# Side-chain replacements in a nanobody against an isochorismatase-like protein

The target was an isochorismatase-like domain-containing protein. Its site consisted mostly of loops, several of them rich in aspartate, bordered by helices and a few strand residues. The binder was a nanobody, which faced this surface with its three complementarity-determining regions, CDR1, CDR2 and CDR3.

Target sequence: MGYGLMLVDVQRNMLDGETAIEGAAAFRDTMSGLLERAREARIPIVHVQNDGDPGDPDEPGTPGWEFVFRPLPGEPVVRKDVTNTFESNPALADVLHAMGVSTLIVAGLQSEYCIQATALGALERGFDVIVPADGHATYDDAEPAAEISERVAIELAAEGVTIVDLVELRFD

Starting nanobody sequence: QLQLVESGGGLVQAGGSMRLSCAASRNVDYYSVGWHRQAPGKQRELVAKISGRWTNYADSVKGRFTISRDNTKNTVYLQMNSLKVEDTAVYYCAAFRPYRRTTYWGQGTQVTVSS

Residues are numbered sequentially along each chain, not by an antibody scheme. All structures and outcomes were computed, and none was measured in the laboratory. Each variant was compared with its parent, the best design up to that point.

## CDR1 and the acidic loop

The replacement Y31→D, in CDR1, gave a poorer predicted binder. The tyrosine had only grazed target D53, D56 and Y113, and the variant could not be placed reliably enough to assign new contacts. A carboxylate near two target aspartates would be expected to meet repulsion, although removal of the tyrosine may have mattered in itself.

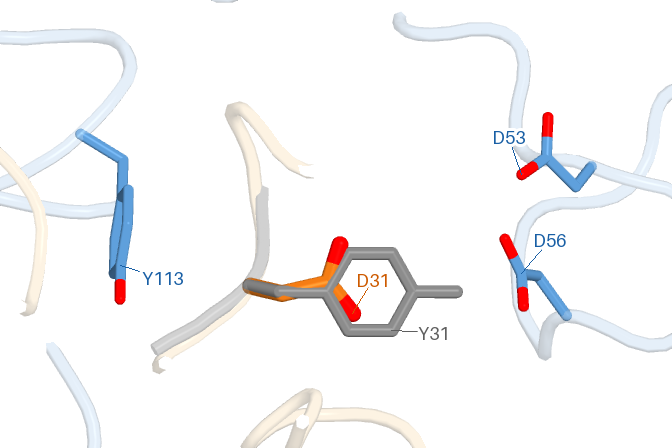
Y31→D beside target D53, D56 and Y113, with the old side chain in gray, the new one in orange and target residues in blue. Each close-up shows one of several predicted models, with close polar atoms joined by dashes; some don't hold up in repeat predictions, and the text doesn't count them.

With R26→Y, also in CDR1, the nanobody was a poorer predicted binder. R26 had lain against target D53 and formed a salt bridge with it. The variant's pose was uncertain, but a neutral tyrosine cannot make that ion pair, which plausibly accounted for the loss.

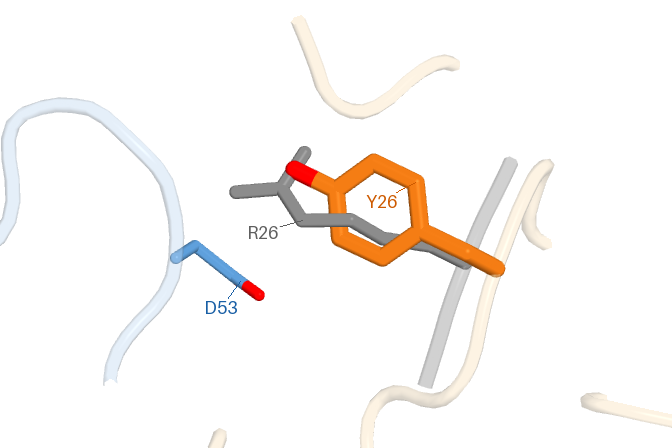
R26→Y shown with target D53.

## CDR3 and the acidic loop

R100→S, in CDR3, produced a far better predicted binder and became the parent. The arginine had rested on target D56 and P57, forming a salt bridge with D56. Serine stayed against D56 and hydrogen-bonded to it instead.

Contacts also shifted elsewhere. Binder R97 settled against target D56, binder N27 met target V82, and binder R101 formed a backbone-to-backbone hydrogen bond with target G55. Binder S32 lost its backbone hydrogen bond to target Y113, and binder R53 left target L120. The small side chain probably let CDR3 sit more closely on the acidic loop, outweighing the lost salt bridge.

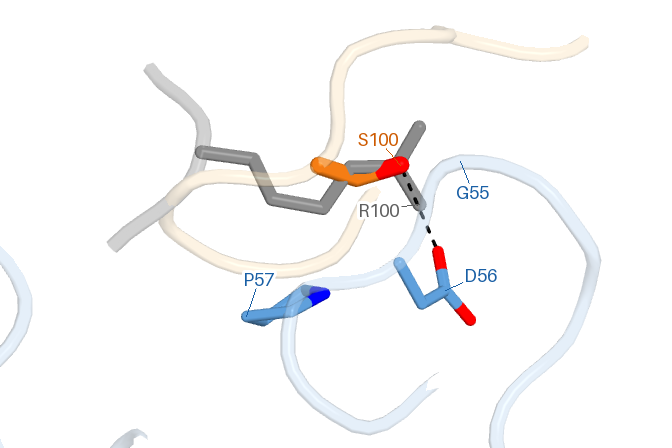
R100→S beside target G55, D56 and P57.

At the adjacent position, R101→F made neither a better nor a poorer predicted binder, and the parent was retained. Phenylalanine preserved both the packing and the backbone hydrogen bond with target G55, but gave up a salt bridge to target E59. This suggested that the position contributed more through its main chain than through its charge.

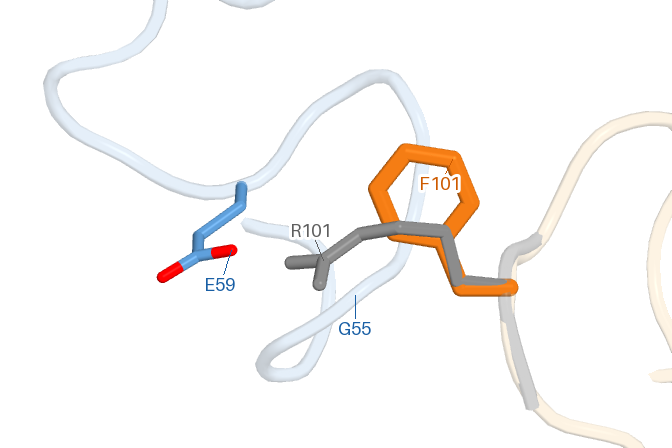
R101→F with target G55 and E59.

## CDR1 and CDR2 near target D141

The CDR1 variant S32→R was a better predicted binder and was carried forward. Serine had made only marginal contact with target Y113. Arginine reached target D141, packed against it, formed a salt bridge with it and hydrogen-bonded to the backbone of target D140. A long, positive side chain apparently suited this second acidic patch. Meanwhile, binder Y30 shifted its packing from target D81 and V82 to N50, T83 and Y113, and binder S100 lost its packing against target D56.

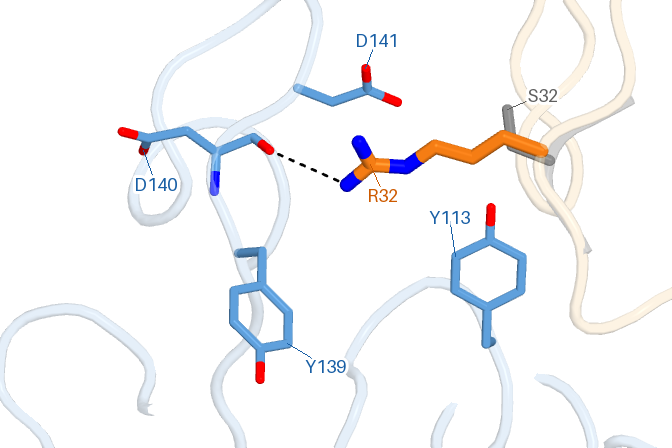
S32→R among target Y113, Y139, D140 and D141.

A far poorer predicted binder resulted from S51→F, in CDR2. In the parent, the serine hydroxyl had hydrogen-bonded to target D141. No dependable pose emerged for the variant, but phenylalanine lacks a hydroxyl and may have been too bulky for a space occupied by serine.

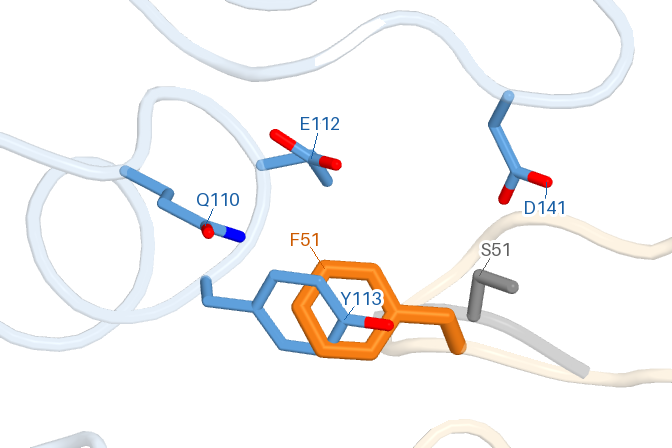
S51→F, superimposed on the parent's pose, with target Q110, E112, Y113 and D141.

## CDR3 along the target's D53 to D58 segment

R97→K, in CDR3, yielded a poorer predicted binder. Arginine had formed salt bridges with target D56 and D58, whereas lysine paired with D53 and D56. An unfavorable approach between binder D29 and target E87 also disappeared, without rescuing the variant. Positive charge alone therefore seemed insufficient, and the broad guanidinium group of arginine may have fitted these carboxylates better.

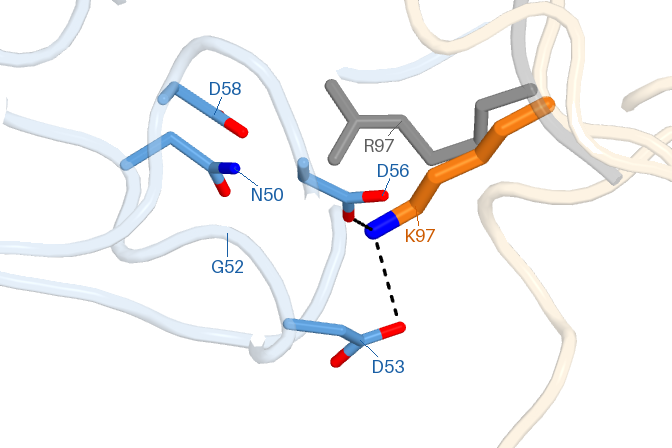
R97→K with target N50, G52, D53, D56 and D58.

The variant carrying S100→N was a far poorer predicted binder. Serine had supplied a hydrogen bond to target D56, and the asparagine's contacts could not be established. Since serine outperformed both arginine and asparagine, each of which can donate hydrogen bonds, its small size was the likely advantage.

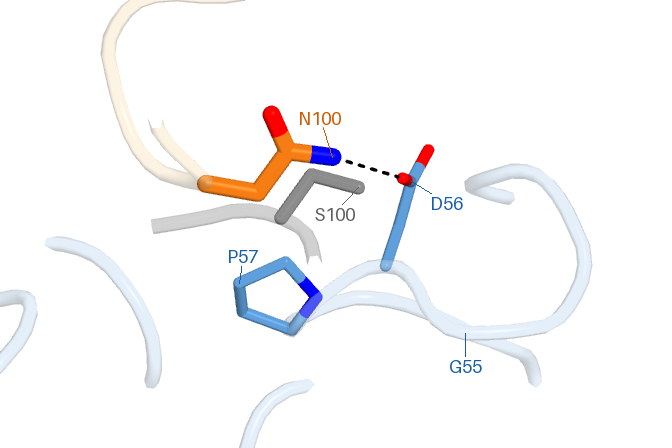
S100→N beside target G55, D56 and P57.

At the end of CDR3, Y104→V made the nanobody a far poorer predicted binder. Tyrosine had hydrogen-bonded to the backbone of target P54, while valine made no persistent target contact. Binder R32 also lost its hydrogen bond to target D140 and its packing against D141, although binder R53 gained a salt bridge with target E159. Valine may have lacked the reach and the polar tip that suited this position.

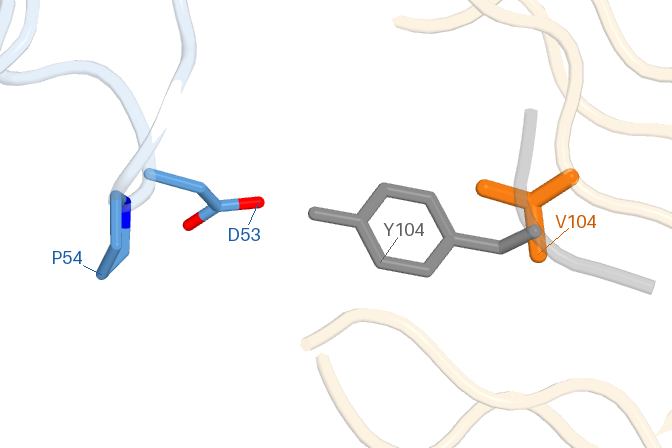
Y104→V near target D53 and P54.

Y104→L likewise gave a far poorer predicted binder. The hydrogen bond to target P54 was again lost, and leucine found no lasting contact in its place. A somewhat longer aliphatic side chain thus seemed no substitute for tyrosine, which remained in the parent.

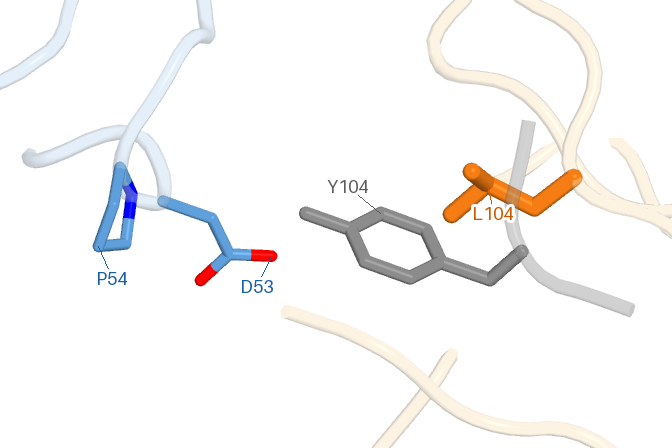
Y104→L near target D53 and P54.

## Ring-bearing residues of CDR1 and CDR3

In CDR1, Y31→V led to a far poorer predicted binder. In this parent, Y31 hydrogen-bonded to target D53, a more definite interaction than it had made in the starting design. The variant's placement was unreliable, but valine has neither the length nor the hydroxyl needed to reproduce that bond.

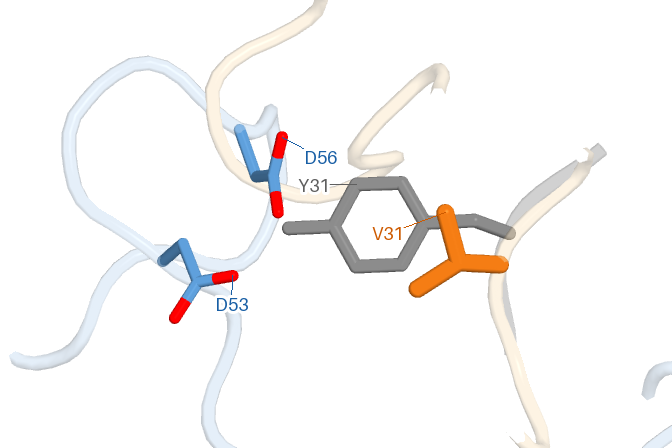
Y31→V, overlaid on the parent's pose, with target D53 and D56.

The CDR3 variant P98→W was a far poorer predicted binder. Proline had rested against target Y139, and tryptophan kept that contact while adding target T19. Elsewhere, binder Y30, S51 and R53 gained contacts with target V82, Y113 and E159, respectively, while binder R32 lost its hydrogen bond to target D140. These contacts did not explain so large a decline. Proline restricts the backbone and may have held CDR3 in a useful shape.

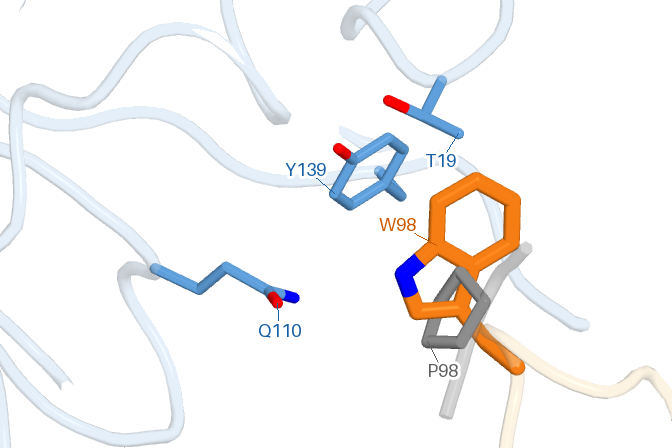
P98→W with target T19, Q110 and Y139.

Y31→W, back in CDR1, resulted in a far poorer predicted binder. It removed the hydroxyl that had bonded to target D53, and no trustworthy pose showed what tryptophan did instead. Acidic, aliphatic and larger aromatic side chains had all fared worse here, suggesting a preference for tyrosine's particular combination of shape and hydroxyl group.

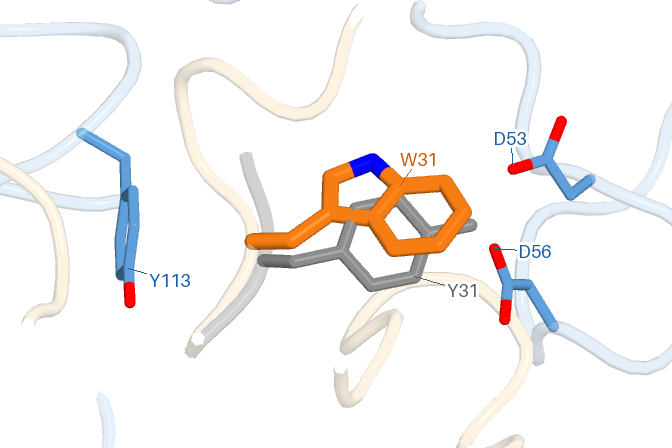
Y31→W, superimposed on the parent's pose, with target D53, D56 and Y113.

Near the start of CDR3, F96→D gave a better predicted binder, which became the parent. Neither residue made sustained contact with the target. Binder R32 lost its hydrogen bond to target D140 and its packing against D141, though the salt bridge survived. The contacts did not account for the gain, and an indirect effect on loop conformation was only a possibility.

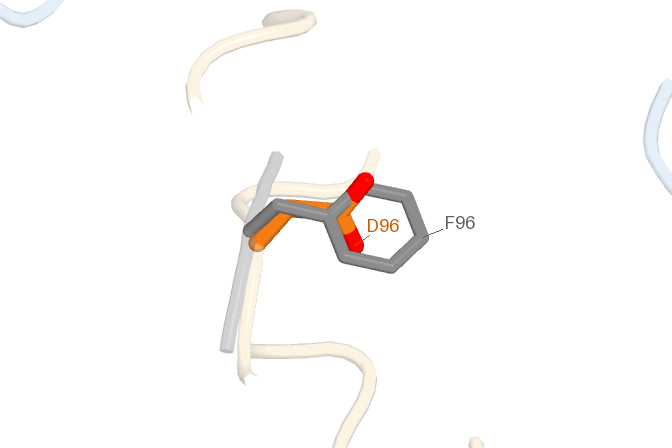
F96→D, with no target residue near enough to be drawn.

The CDR1 replacement Y30→F produced a far poorer predicted binder. Tyrosine had nestled among target N50, T83, Q110, Y113 and C114 and hydrogen-bonded to Q110. Phenylalanine kept the other contacts but lost both interactions with Q110.

Elsewhere, binder D29 and R53 lost packing against target V82 and L120, and binder W54 traded its hydrogen bond to target E155 for contact with E143. New bonds from binder S51 to target D141 and from binder R97 to target D58 did not compensate. Because only a hydroxyl had been removed, that group probably helped fix the ring in place, and the surrounding interface with it.

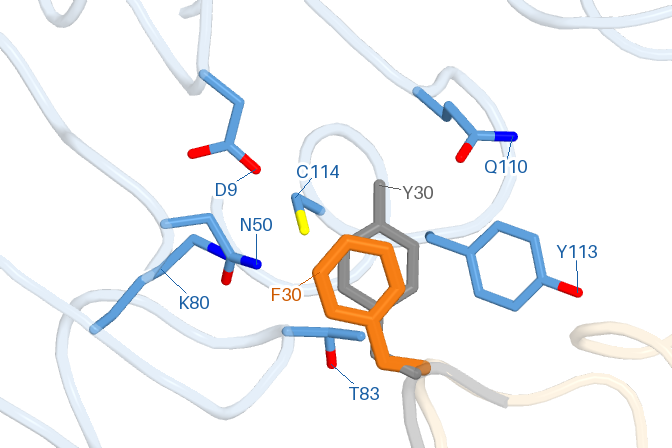
Y30→F among target D9, N50, K80, T83, Q110, Y113 and C114.

## The target surfaces around D141, P54 and Q110

With S51→Y in CDR2, the design was a poorer predicted binder. Serine only brushed target Y113 and D141 in this parent, whereas tyrosine lay against D141 and A142 and hydrogen-bonded to E143. Binder R26 gained a salt bridge with target D81, and binder R97 exchanged target D53 for D58. However, binder Y30 lost packing against target Q110, as did binder R53 against target L120. As was suspected for phenylalanine, a large ring here may have disturbed the wider fit.

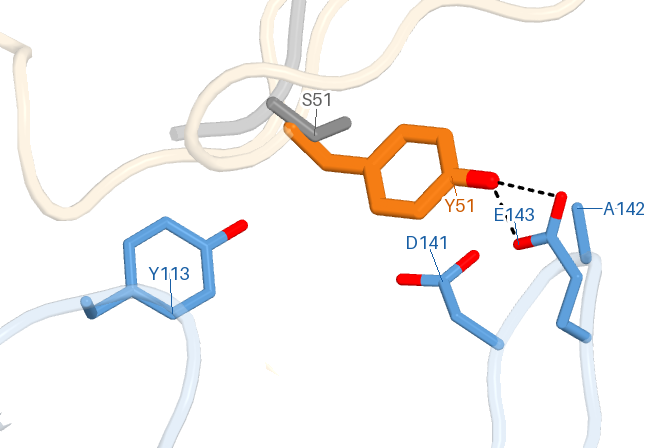
S51→Y with target Y113, D141, A142 and E143.

The CDR3 variant Y104→R was about as good a predicted binder as its parent and was not adopted. Tyrosine by now made only glancing contact with target P54, and arginine did the same. A long side chain with a polar end may have been acceptable where valine and leucine were not, although those were tested in a different parent.

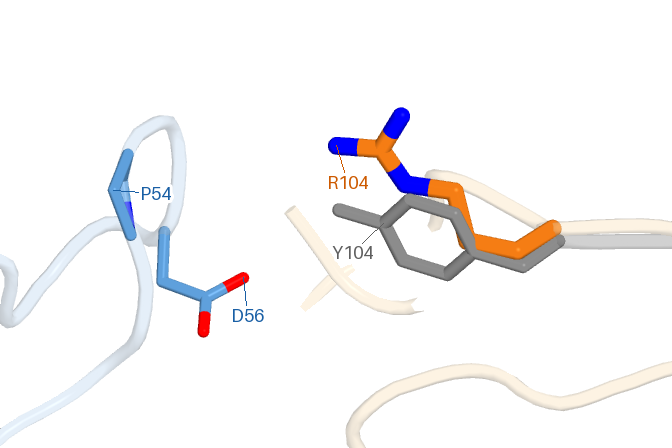
Y104→R near target P54 and D56.

Y30→S, in CDR1, left a far poorer predicted binder. Serine scarcely reached target T83 and Y113, forfeiting the ring's extensive packing and the hydrogen bond to target Q110. Binder D29, R53 and R97 also lost contacts, which gains at binder S51, Y99 and S100 did not offset. Together with the phenylalanine variant, this implied that the site favored both the ring and the hydroxyl at its far end.

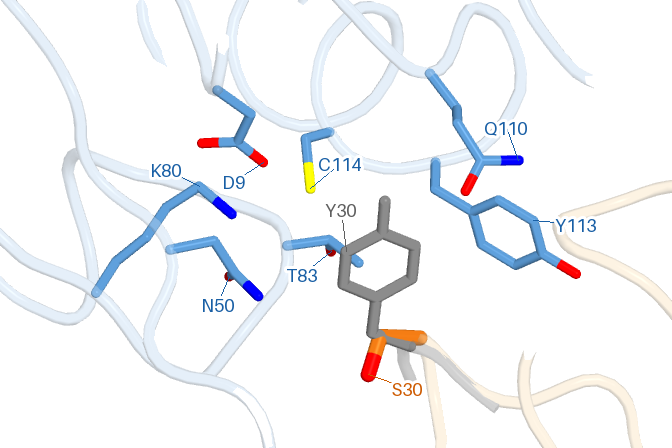
Y30→S among target D9, N50, K80, T83, Q110, Y113 and C114.

## The interface as a whole

The best design combined S32→R + F96→D + R100→S. It was a far better predicted binder than the starting nanobody, and its interface was modelled with confidence.

Final nanobody sequence: QLQLVESGGGLVQAGGSMRLSCAASRNVDYYRVGWHRQAPGKQRELVAKISGRWTNYADSVKGRFTISRDNTKNTVYLQMNSLKVEDTAVYYCAADRPYSRTTYWGQGTQVTVSS

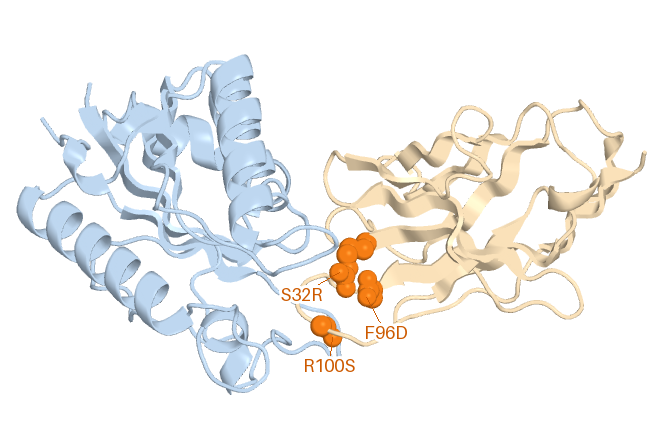
The final complex, with the target in pale blue, the binder in pale orange and the side chains that differ from the start as orange spheres.

In CDR1, the predictions favored tyrosine at binder position 30, packed around target Y113 and bonded to Q110, and tyrosine at 31, bonded to target D53. They favored arginine at binder positions 26 and 97, facing the acidic loop, and at 32, facing target D141. In CDR3, they preferred proline at 98, a small serine at 100 and, for reasons the contacts left open, aspartate over phenylalanine at 96. Binder position 101 accepted arginine or phenylalanine, and 104 accepted tyrosine or arginine.

Binder W54 lay across target helix residues I148, R151, V152 and E155, and binder Y99 against target M14, P57, D58 and Y139. Binder N27, D29, K49 and R53 also contributed contacts, but none of these positions was varied, so their preferences remained untested.

The predictions argued against aromatic bulk at binder positions 51 and 98, side chains larger than serine at 100, and aliphatic residues at 104. They also disfavored apparently conservative replacements that removed the hydroxyl of Y30 or the guanidinium group of R97.